The target was a BPTI/Kunitz inhibitor domain-containing protein from Cytophagia.

Target sequence, possibly a single domain of the protein: MKKRTLSSAWLTAIIISLLSCEGSCPIPPNCALEPESGVCFAAFKRFYYDKKEKKCKEFTWGGCGGVVPFETLEACRDCECRK

Starting nanobody, numbered sequentially along the chain: QVQLQESGGGLVQAGGSLRLSCAASGNTSSITTMGWYRQAPGKEREFVAGISRGGITGYADSVKGRFTISRDNAKNTVYLQMNSLKPEDTAVYYCAVKARGPDNPGLLSYYWGQGTQVTVSS

Folding the sequences together gives this model.
């Protein structure tokens, strides 16, 4: 009998997680970060959310320091809350 | 477009000092970061120092404590003060600049100077 209560708690947690994903647009905290290329002179393609245009944009990261909000466009697209 | 003009290279004895300058002209309002690279014969070009418009600096480990980068934003000029010079600092030193692109300011264009020779004799 005691082992089945653990199974019920598992099923309840899974159901709550699925319902949470359907009804919300979670905004990653990195959506608020301003990109900074840093002081190194490499040229990496990185991404940030432009709050004014409300879309993800590419910027050039220098390879050291700076601020890199997102490494991929798809990770940044969570900020856009579209479709 | 950004043009770069370097000066201050030359021959110096070990333990001596040199000060490099690089003046930028053209679309200078787009410049974000200025810096220096160097290349010794037979070696790859390596980062030396960089400085942002806001004054944040970065240095290669091999030059920390001996070299100081600074900039004058009004003159669009970057400086490299090189103290306690060693023979292994002998190289062509290149000024480098990052500038905002015309279509997307986050996409940077890179500009390089022609280089100035620094020779440190033992």

All structures and effects described here were computed, and none was confirmed by experiment.

The first candidate placed alanine in place of Val97, aspartate in place of Gly106 and phenylalanine in place of Tyr110, all in the binder's CDR3, and the predicted verdict for binding was impairment. Val97 had grazed the target's Phe41, Gly106 had formed a backbone hydrogen bond with its Thr60, and Tyr110 had rested on its Phe41, Ala42, Ala43 and Thr60. The variant could not be placed reliably, and the starting nanobody remained the working design.

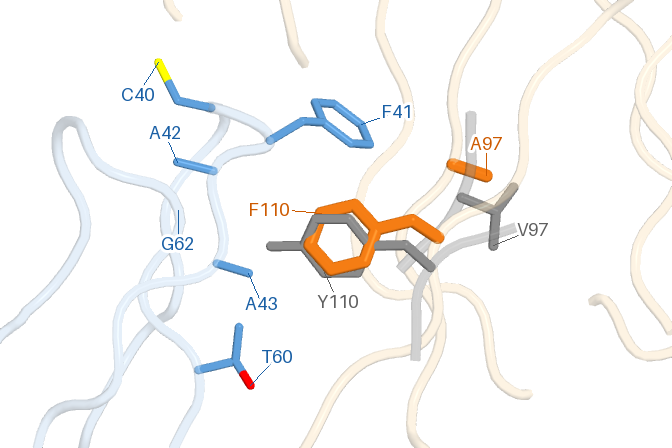
Phenylalanine in place of Tyr110 and alanine in place of Val97 near target Phe41, Ala42 and Thr60, with old side chains gray, new ones orange and target residues blue. Only one of the repeated predictions is pictured each time, with dashes for its possible hydrogen bonds; the text goes by what most predictions agree on, which may be fewer bonds.

Glycine in place of Leu107, tested alone, was a predicted regression from the working design. This CDR3 leucine had lain against the target's strand residues Glu58 and Phe59. No dependable pose emerged without it, suggesting that the loop needed a side chain here for packing or to limit its flexibility.

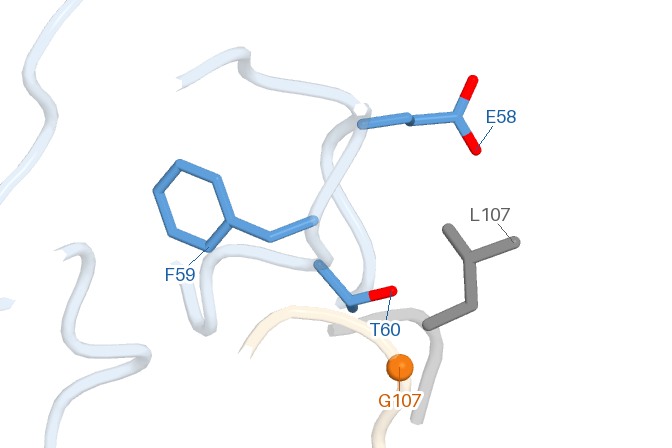
Glycine in place of Leu107, with target Glu58, Phe59 and Thr60.

The variant with aspartate in place of Gly50, in CDR2, was computed to perform far worse than the working design. The glycine had only brushed the target's Val39, and the variant's position on the target was uncertain. A larger, charged residue was probably hard to accommodate beside that nonpolar side chain.

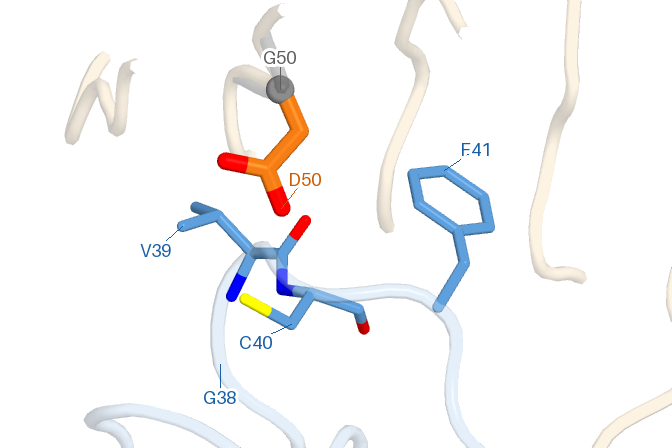
Aspartate in place of Gly50, laid onto the earlier design's pose, near target Val39 and Phe41.

Lysine in place of Gly35, aspartate in place of Ile56 and arginine in place of Leu108 were together predicted to be strongly detrimental. Gly35 in CDR1 and Ile56 in CDR2 had lightly touched the target's Phe41 and Val39, respectively, while Leu108 in CDR3 had packed and hydrogen-bonded with its Thr60. All three substitutions introduced charge, but no credible complex was obtained and their effects could not be separated.

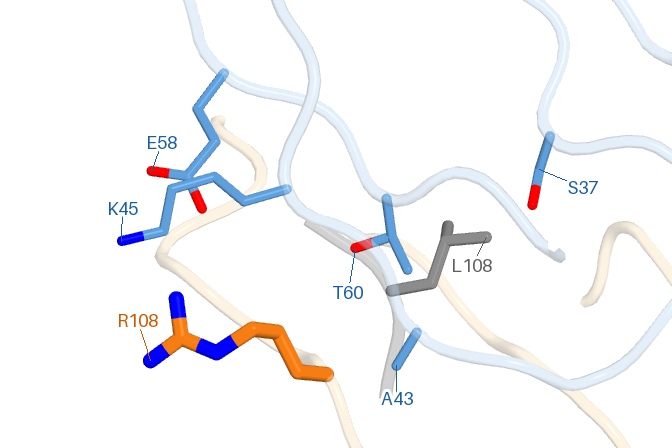
Arginine in place of Leu108, laid onto the earlier design's pose, near target Ser37, Glu58 and Thr60.

With tyrosine in place of Gly106, the predicted verdict was a large improvement. The backbone hydrogen bond to the target's Thr60 persisted, while the new side chain packed against the target's Glu34, Pro35, Tyr48 and Phe59 and hydrogen-bonded to Glu34. The ring appeared to cover a largely nonpolar patch that glycine could not reach, with its hydroxyl suited to the acidic edge. This candidate became the working design.

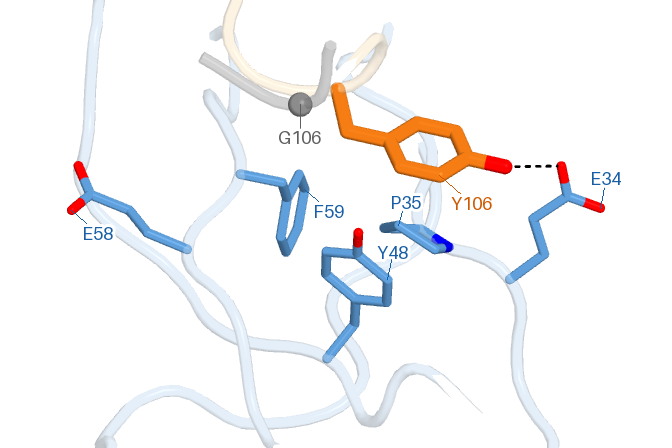
Tyrosine in place of Gly106, with target Glu34, Pro35, Tyr48 and Phe59.

Isoleucine in place of Leu107, paired with phenylalanine in place of Tyr110, gave a modelled step back from the working design. Isoleucine met the target's Glu58 and Phe59 as leucine had. Phe110 stayed on the target's Phe41, Ala43 and Thr60 but lost the tyrosine's contact with Ala42, including a hydrogen bond to its backbone, which may have contributed to the decline.

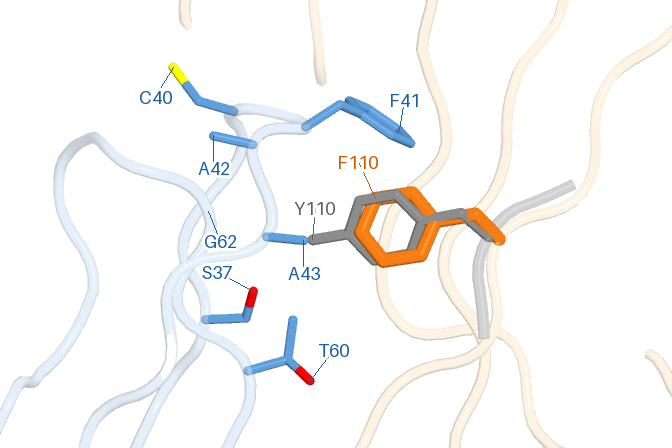
Phenylalanine in place of Tyr110, with target Phe41, Ala42, Ala43 and Thr60.

A candidate carrying alanine in place of Thr33, serine in place of Ile56 and glycine in place of Leu107 fared far worse in the prediction. Thr33, in CDR1, had sat against the target's Val39 and Phe41. Each mutation shortened a side chain, so lost packing at Val39, Phe41, Glu58 and Phe59 was a plausible cause, though no trustworthy pose was available to show it.

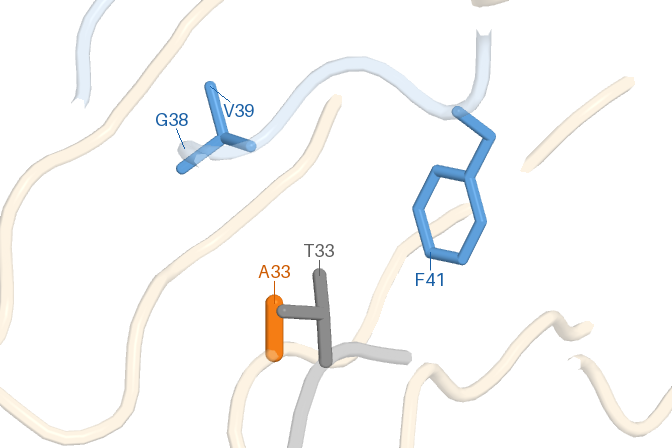
Alanine in place of Thr33, with target Gly38, Val39 and Phe41.

Asparagine in place of Thr33, methionine in place of Gly58 and methionine in place of Asn104 were jointly expected to be very harmful to binding. The binder's Gly58, in CDR2, had lain at the edge of the target's Val39. Asn104, in CDR3, had hydrogen-bonded to the target's Tyr48 and the backbone of Glu58, a polar role that methionine's side chain was ill suited to fill. The binding geometry was unresolved, leaving the cause open.

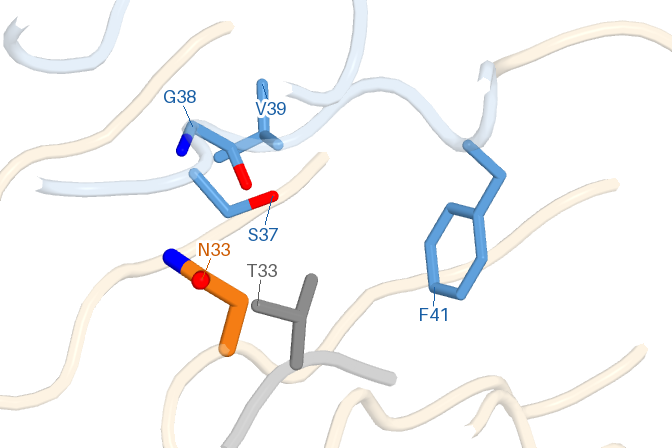
Asparagine in place of Thr33, with target Gly38, Val39 and Phe41.

When glycine in place of Ala99 was combined with phenylalanine in place of Tyr110, binding was predicted to be impaired. Position 99, in CDR3, made no stable contact with the target in either form. Phe110 retained the tyrosine's packing partners but not its hydrogen bond to the backbone of the target's Ala42. Either that loss or a more flexible loop could have been responsible.

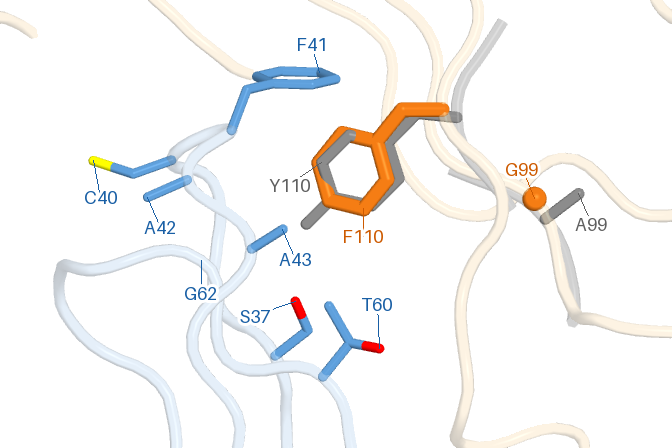
Phenylalanine in place of Tyr110 and glycine in place of Ala99, with target Phe41, Ala42, Ala43 and Thr60.

Proline in place of Thr33 with isoleucine in place of Leu108 amounted to a large predicted regression. The original residues had contacted the target's Val39 and Phe41 and its Thr60, respectively, and the variant could not be positioned with confidence. Proline and β-branched isoleucine both restrict the backbone, which may have disturbed those contacts.

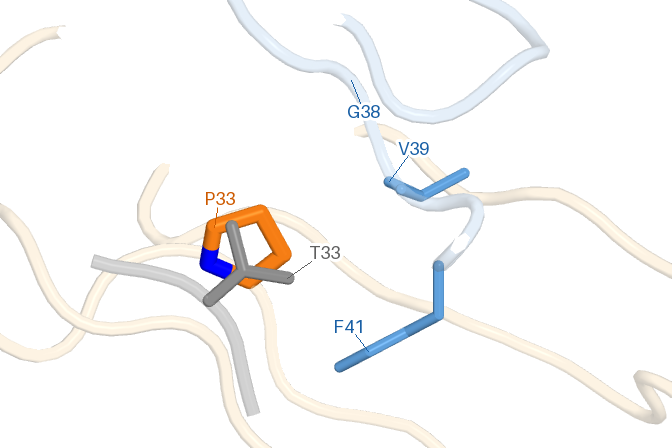
Proline in place of Thr33, with target Gly38, Val39 and Phe41.

The variant with alanine in place of Thr33, arginine in place of Asn104 and glycine in place of Leu107 was modelled as performing far below the working design. It removed side-chain bulk that had met the target's Val39, Phe41, Glu58 and Phe59, and replaced a short hydrogen-bonding residue near its Tyr48 with a long, positive one. No reliable pose was found, and the contribution of each mutation was unknown.

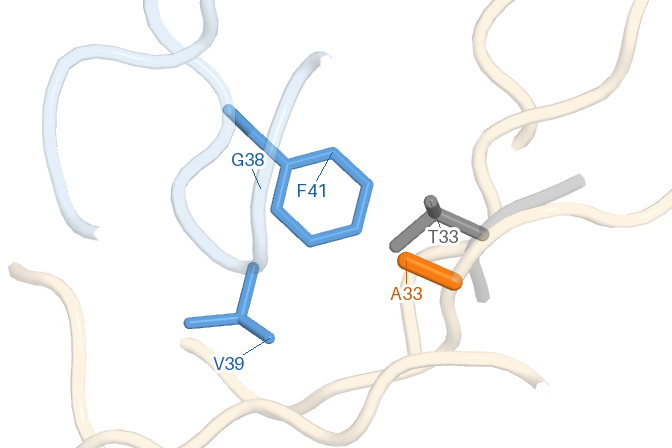
Alanine in place of Thr33, with target Gly38, Val39 and Phe41.

Arginine in place of Ile56, isoleucine in place of Ala96 and phenylalanine in place of Tyr110 were together predicted to be beneficial. Where Ile56 had only skimmed the target's Val39, Arg56 formed a salt bridge with its Glu36. Ile96, in CDR3, kept the contact with the target's Phe41 using a larger nonpolar side chain, while Phe110 again lost Ala42. Since Phe110 had previously appeared only in poorer candidates, the gain more plausibly came from the other mutations, although neither was isolated. All three entered the working design.

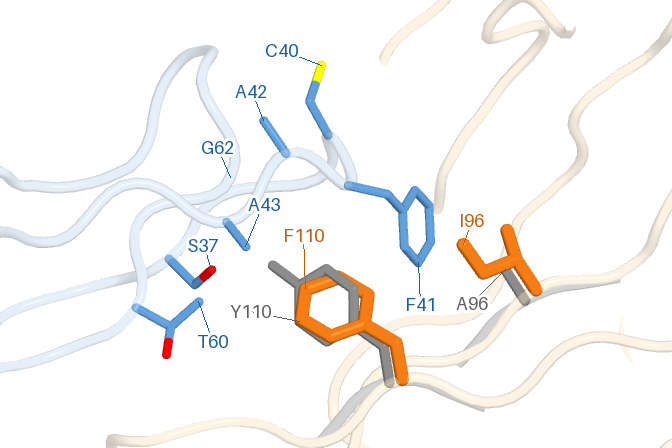
Phenylalanine in place of Tyr110 and isoleucine in place of Ala96, with target Phe41, Ala42, Ala43 and Thr60.

With methionine in place of Leu108, predicted binding was essentially unchanged. Methionine reproduced both the packing and the backbone hydrogen bond with the target's Thr60, consistent with tolerance for a nonpolar side chain of similar size. Leucine was retained.

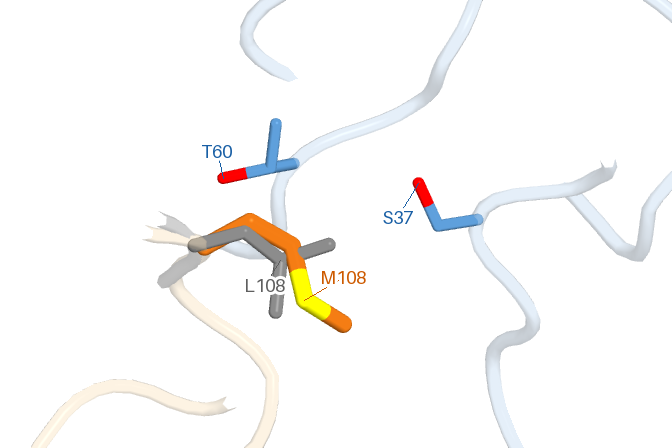
Methionine in place of Leu108, with target Ser37 and Thr60.

Threonine in place of Tyr106 together with leucine in place of Phe110 marked a steep computed decline. Thr106 still touched the target's Tyr48 and Phe59, kept the backbone bond with Thr60 and added a hydrogen bond to the backbone of Glu58, but it no longer reached Glu34 or Pro35. Leu110 held only the target's Phe41, giving up Ala43 and Thr60, and the binder's Asn104 lost its own bond to Glu58. The smaller side chains apparently could not span the surfaces covered by the rings.

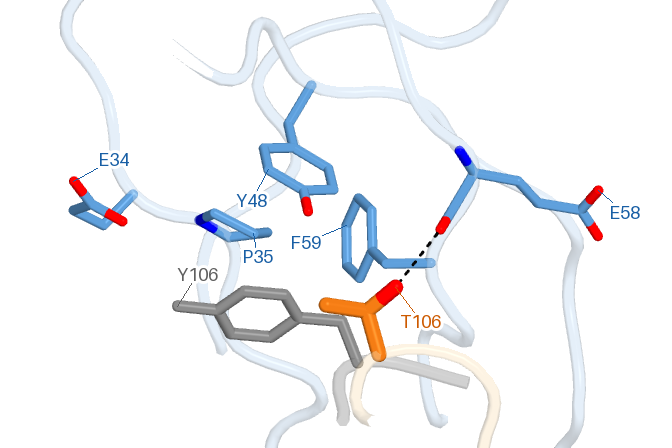
Threonine in place of Tyr106, with target Glu34, Pro35, Tyr48 and Phe59.

A candidate with tryptophan in place of Thr33, leucine in place of Ile96 and leucine in place of Phe110 was predicted to perform far worse than the working design. Trp33 added the target's Gly38 to the Val39 and Phe41 contacts, Leu96 remained on Phe41, and the binder's Asn104 gained a hydrogen bond to the target's Tyr48. Leu110, however, made only marginal contact with Phe41 and Ala43 and none with Thr60. Weaker packing there may have outweighed the additions, though the other mutations could also have done harm.

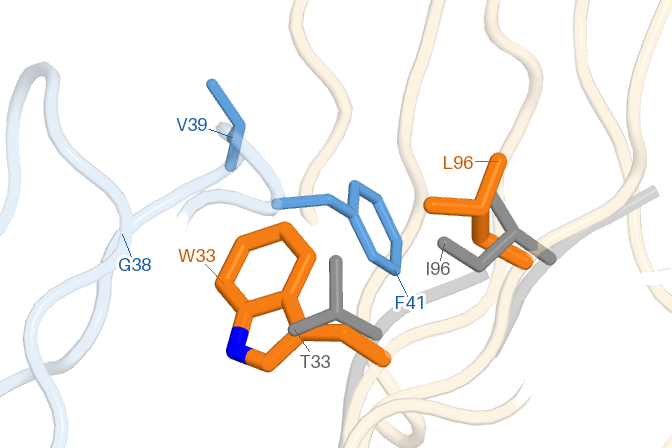
Tryptophan in place of Thr33 and leucine in place of Ile96, with target Gly38, Val39 and Phe41.

Aspartate in place of Asn104 and isoleucine in place of Leu107 were jointly expected to benefit binding. Asp104 exchanged a hydrogen bond to the backbone of the target's Glu58 for a salt bridge with its Lys57, while Ile107 preserved the packing on Glu58 and Phe59. The new charge pair was the likelier explanation, although aspartate was not tested alone. Both mutations were carried into the working design.

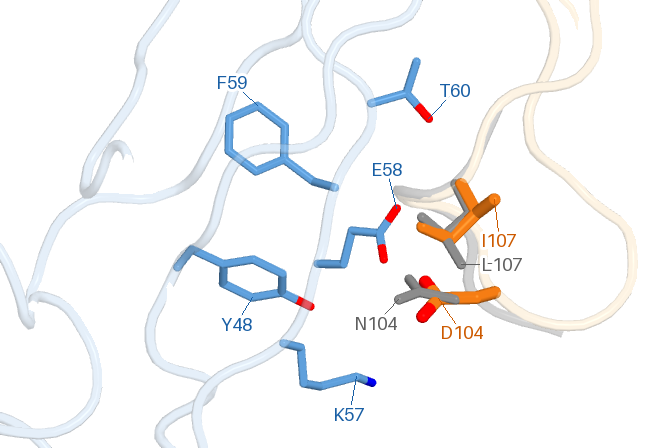
Isoleucine in place of Leu107 and aspartate in place of Asn104, with target Lys57, Glu58 and Phe59.

When proline in place of Gly50 accompanied asparagine in place of Asp104, the predicted verdict was severe impairment. The neutral Asn104 lost the salt bridge and made only glancing contact with the target's Tyr48, Lys57 and Glu58. Pro50 pressed on the target's Val39 and Phe41, which glycine had merely brushed, and the binder's framework residue Phe47 lost its packing on Phe41. Crowding at position 50 and the missing charge may both have contributed.

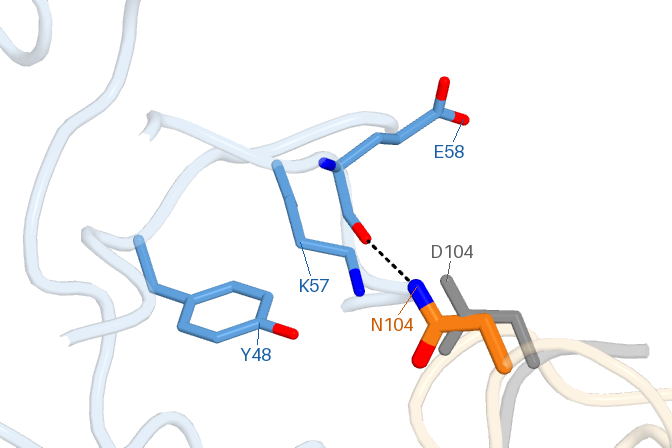
Asparagine in place of Asp104, with target Tyr48, Lys57 and Glu58.

Glycine in place of Leu108 with isoleucine in place of Phe110 was a large predicted setback. Gly108 lost the hydrogen bond and most of the contact with the target's Thr60, and Ile110 retained Phe41 but not Ala43 or Thr60. Both mutations thus loosened the hold on Thr60, a likely reason for the result.

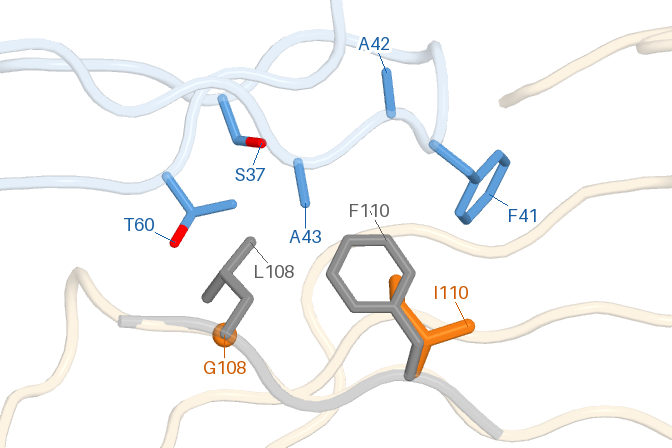
Isoleucine in place of Phe110 and glycine in place of Leu108, with target Phe41, Ala43 and Thr60.

The best design overall carried Arg56, Ile96, Asp104, Tyr106, Ile107 and Phe110. It was predicted to bind far better than the starting nanobody, and its interface was modelled with confidence.

Final sequence: QVQLQESGGGLVQAGGSLRLSCAASGNTSSITTMGWYRQAPGKEREFVAGISRGGRTGYADSVKGRFTISRDNAKNTVYLQMNSLKPEDTAVYYCIVKARGPDDPYILSFYWGQGTQVTVSS

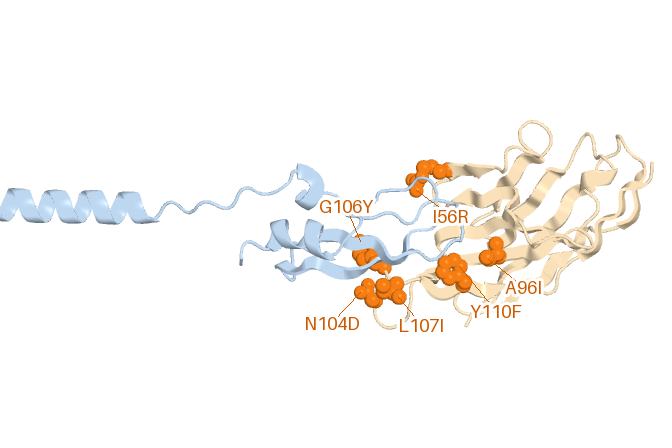
The whole final complex, with the target pale blue, the binder pale orange and side chains that differ from the start as orange spheres.

The predictions favored a binder that enclosed the target's Phe41 with mostly nonpolar and aromatic side chains, supplied by Thr33, framework Tyr37 and Phe47, Ile96, Lys98 and Phe110. Lys98, which was never varied, also hydrogen-bonded to the target's Ser37 and the backbone of Gly38 and Cys40. Along the target's strand from Glu58 to Thr60, they favored backbone hydrogen bonds from binder positions 106 and 108, leucine or isoleucine at 107, and leucine or methionine at 108. Tyrosine at 106, reaching the target's Glu34, Pro35, Tyr48 and Phe59, gave the only gain attributable to a single mutation. Complementary charges, Arg56 for the target's Glu36 and Asp104 for its Lys57, accompanied the other gains.

The predictions disfavored aspartate at binder position 50 and glycine at 107, each tested alone. Evidence from combined mutations also argued for keeping Gly50 and Thr33, keeping an aromatic ring at 110, where phenylalanine was not shown to surpass tyrosine, and avoiding smaller side chains at 106 and 108.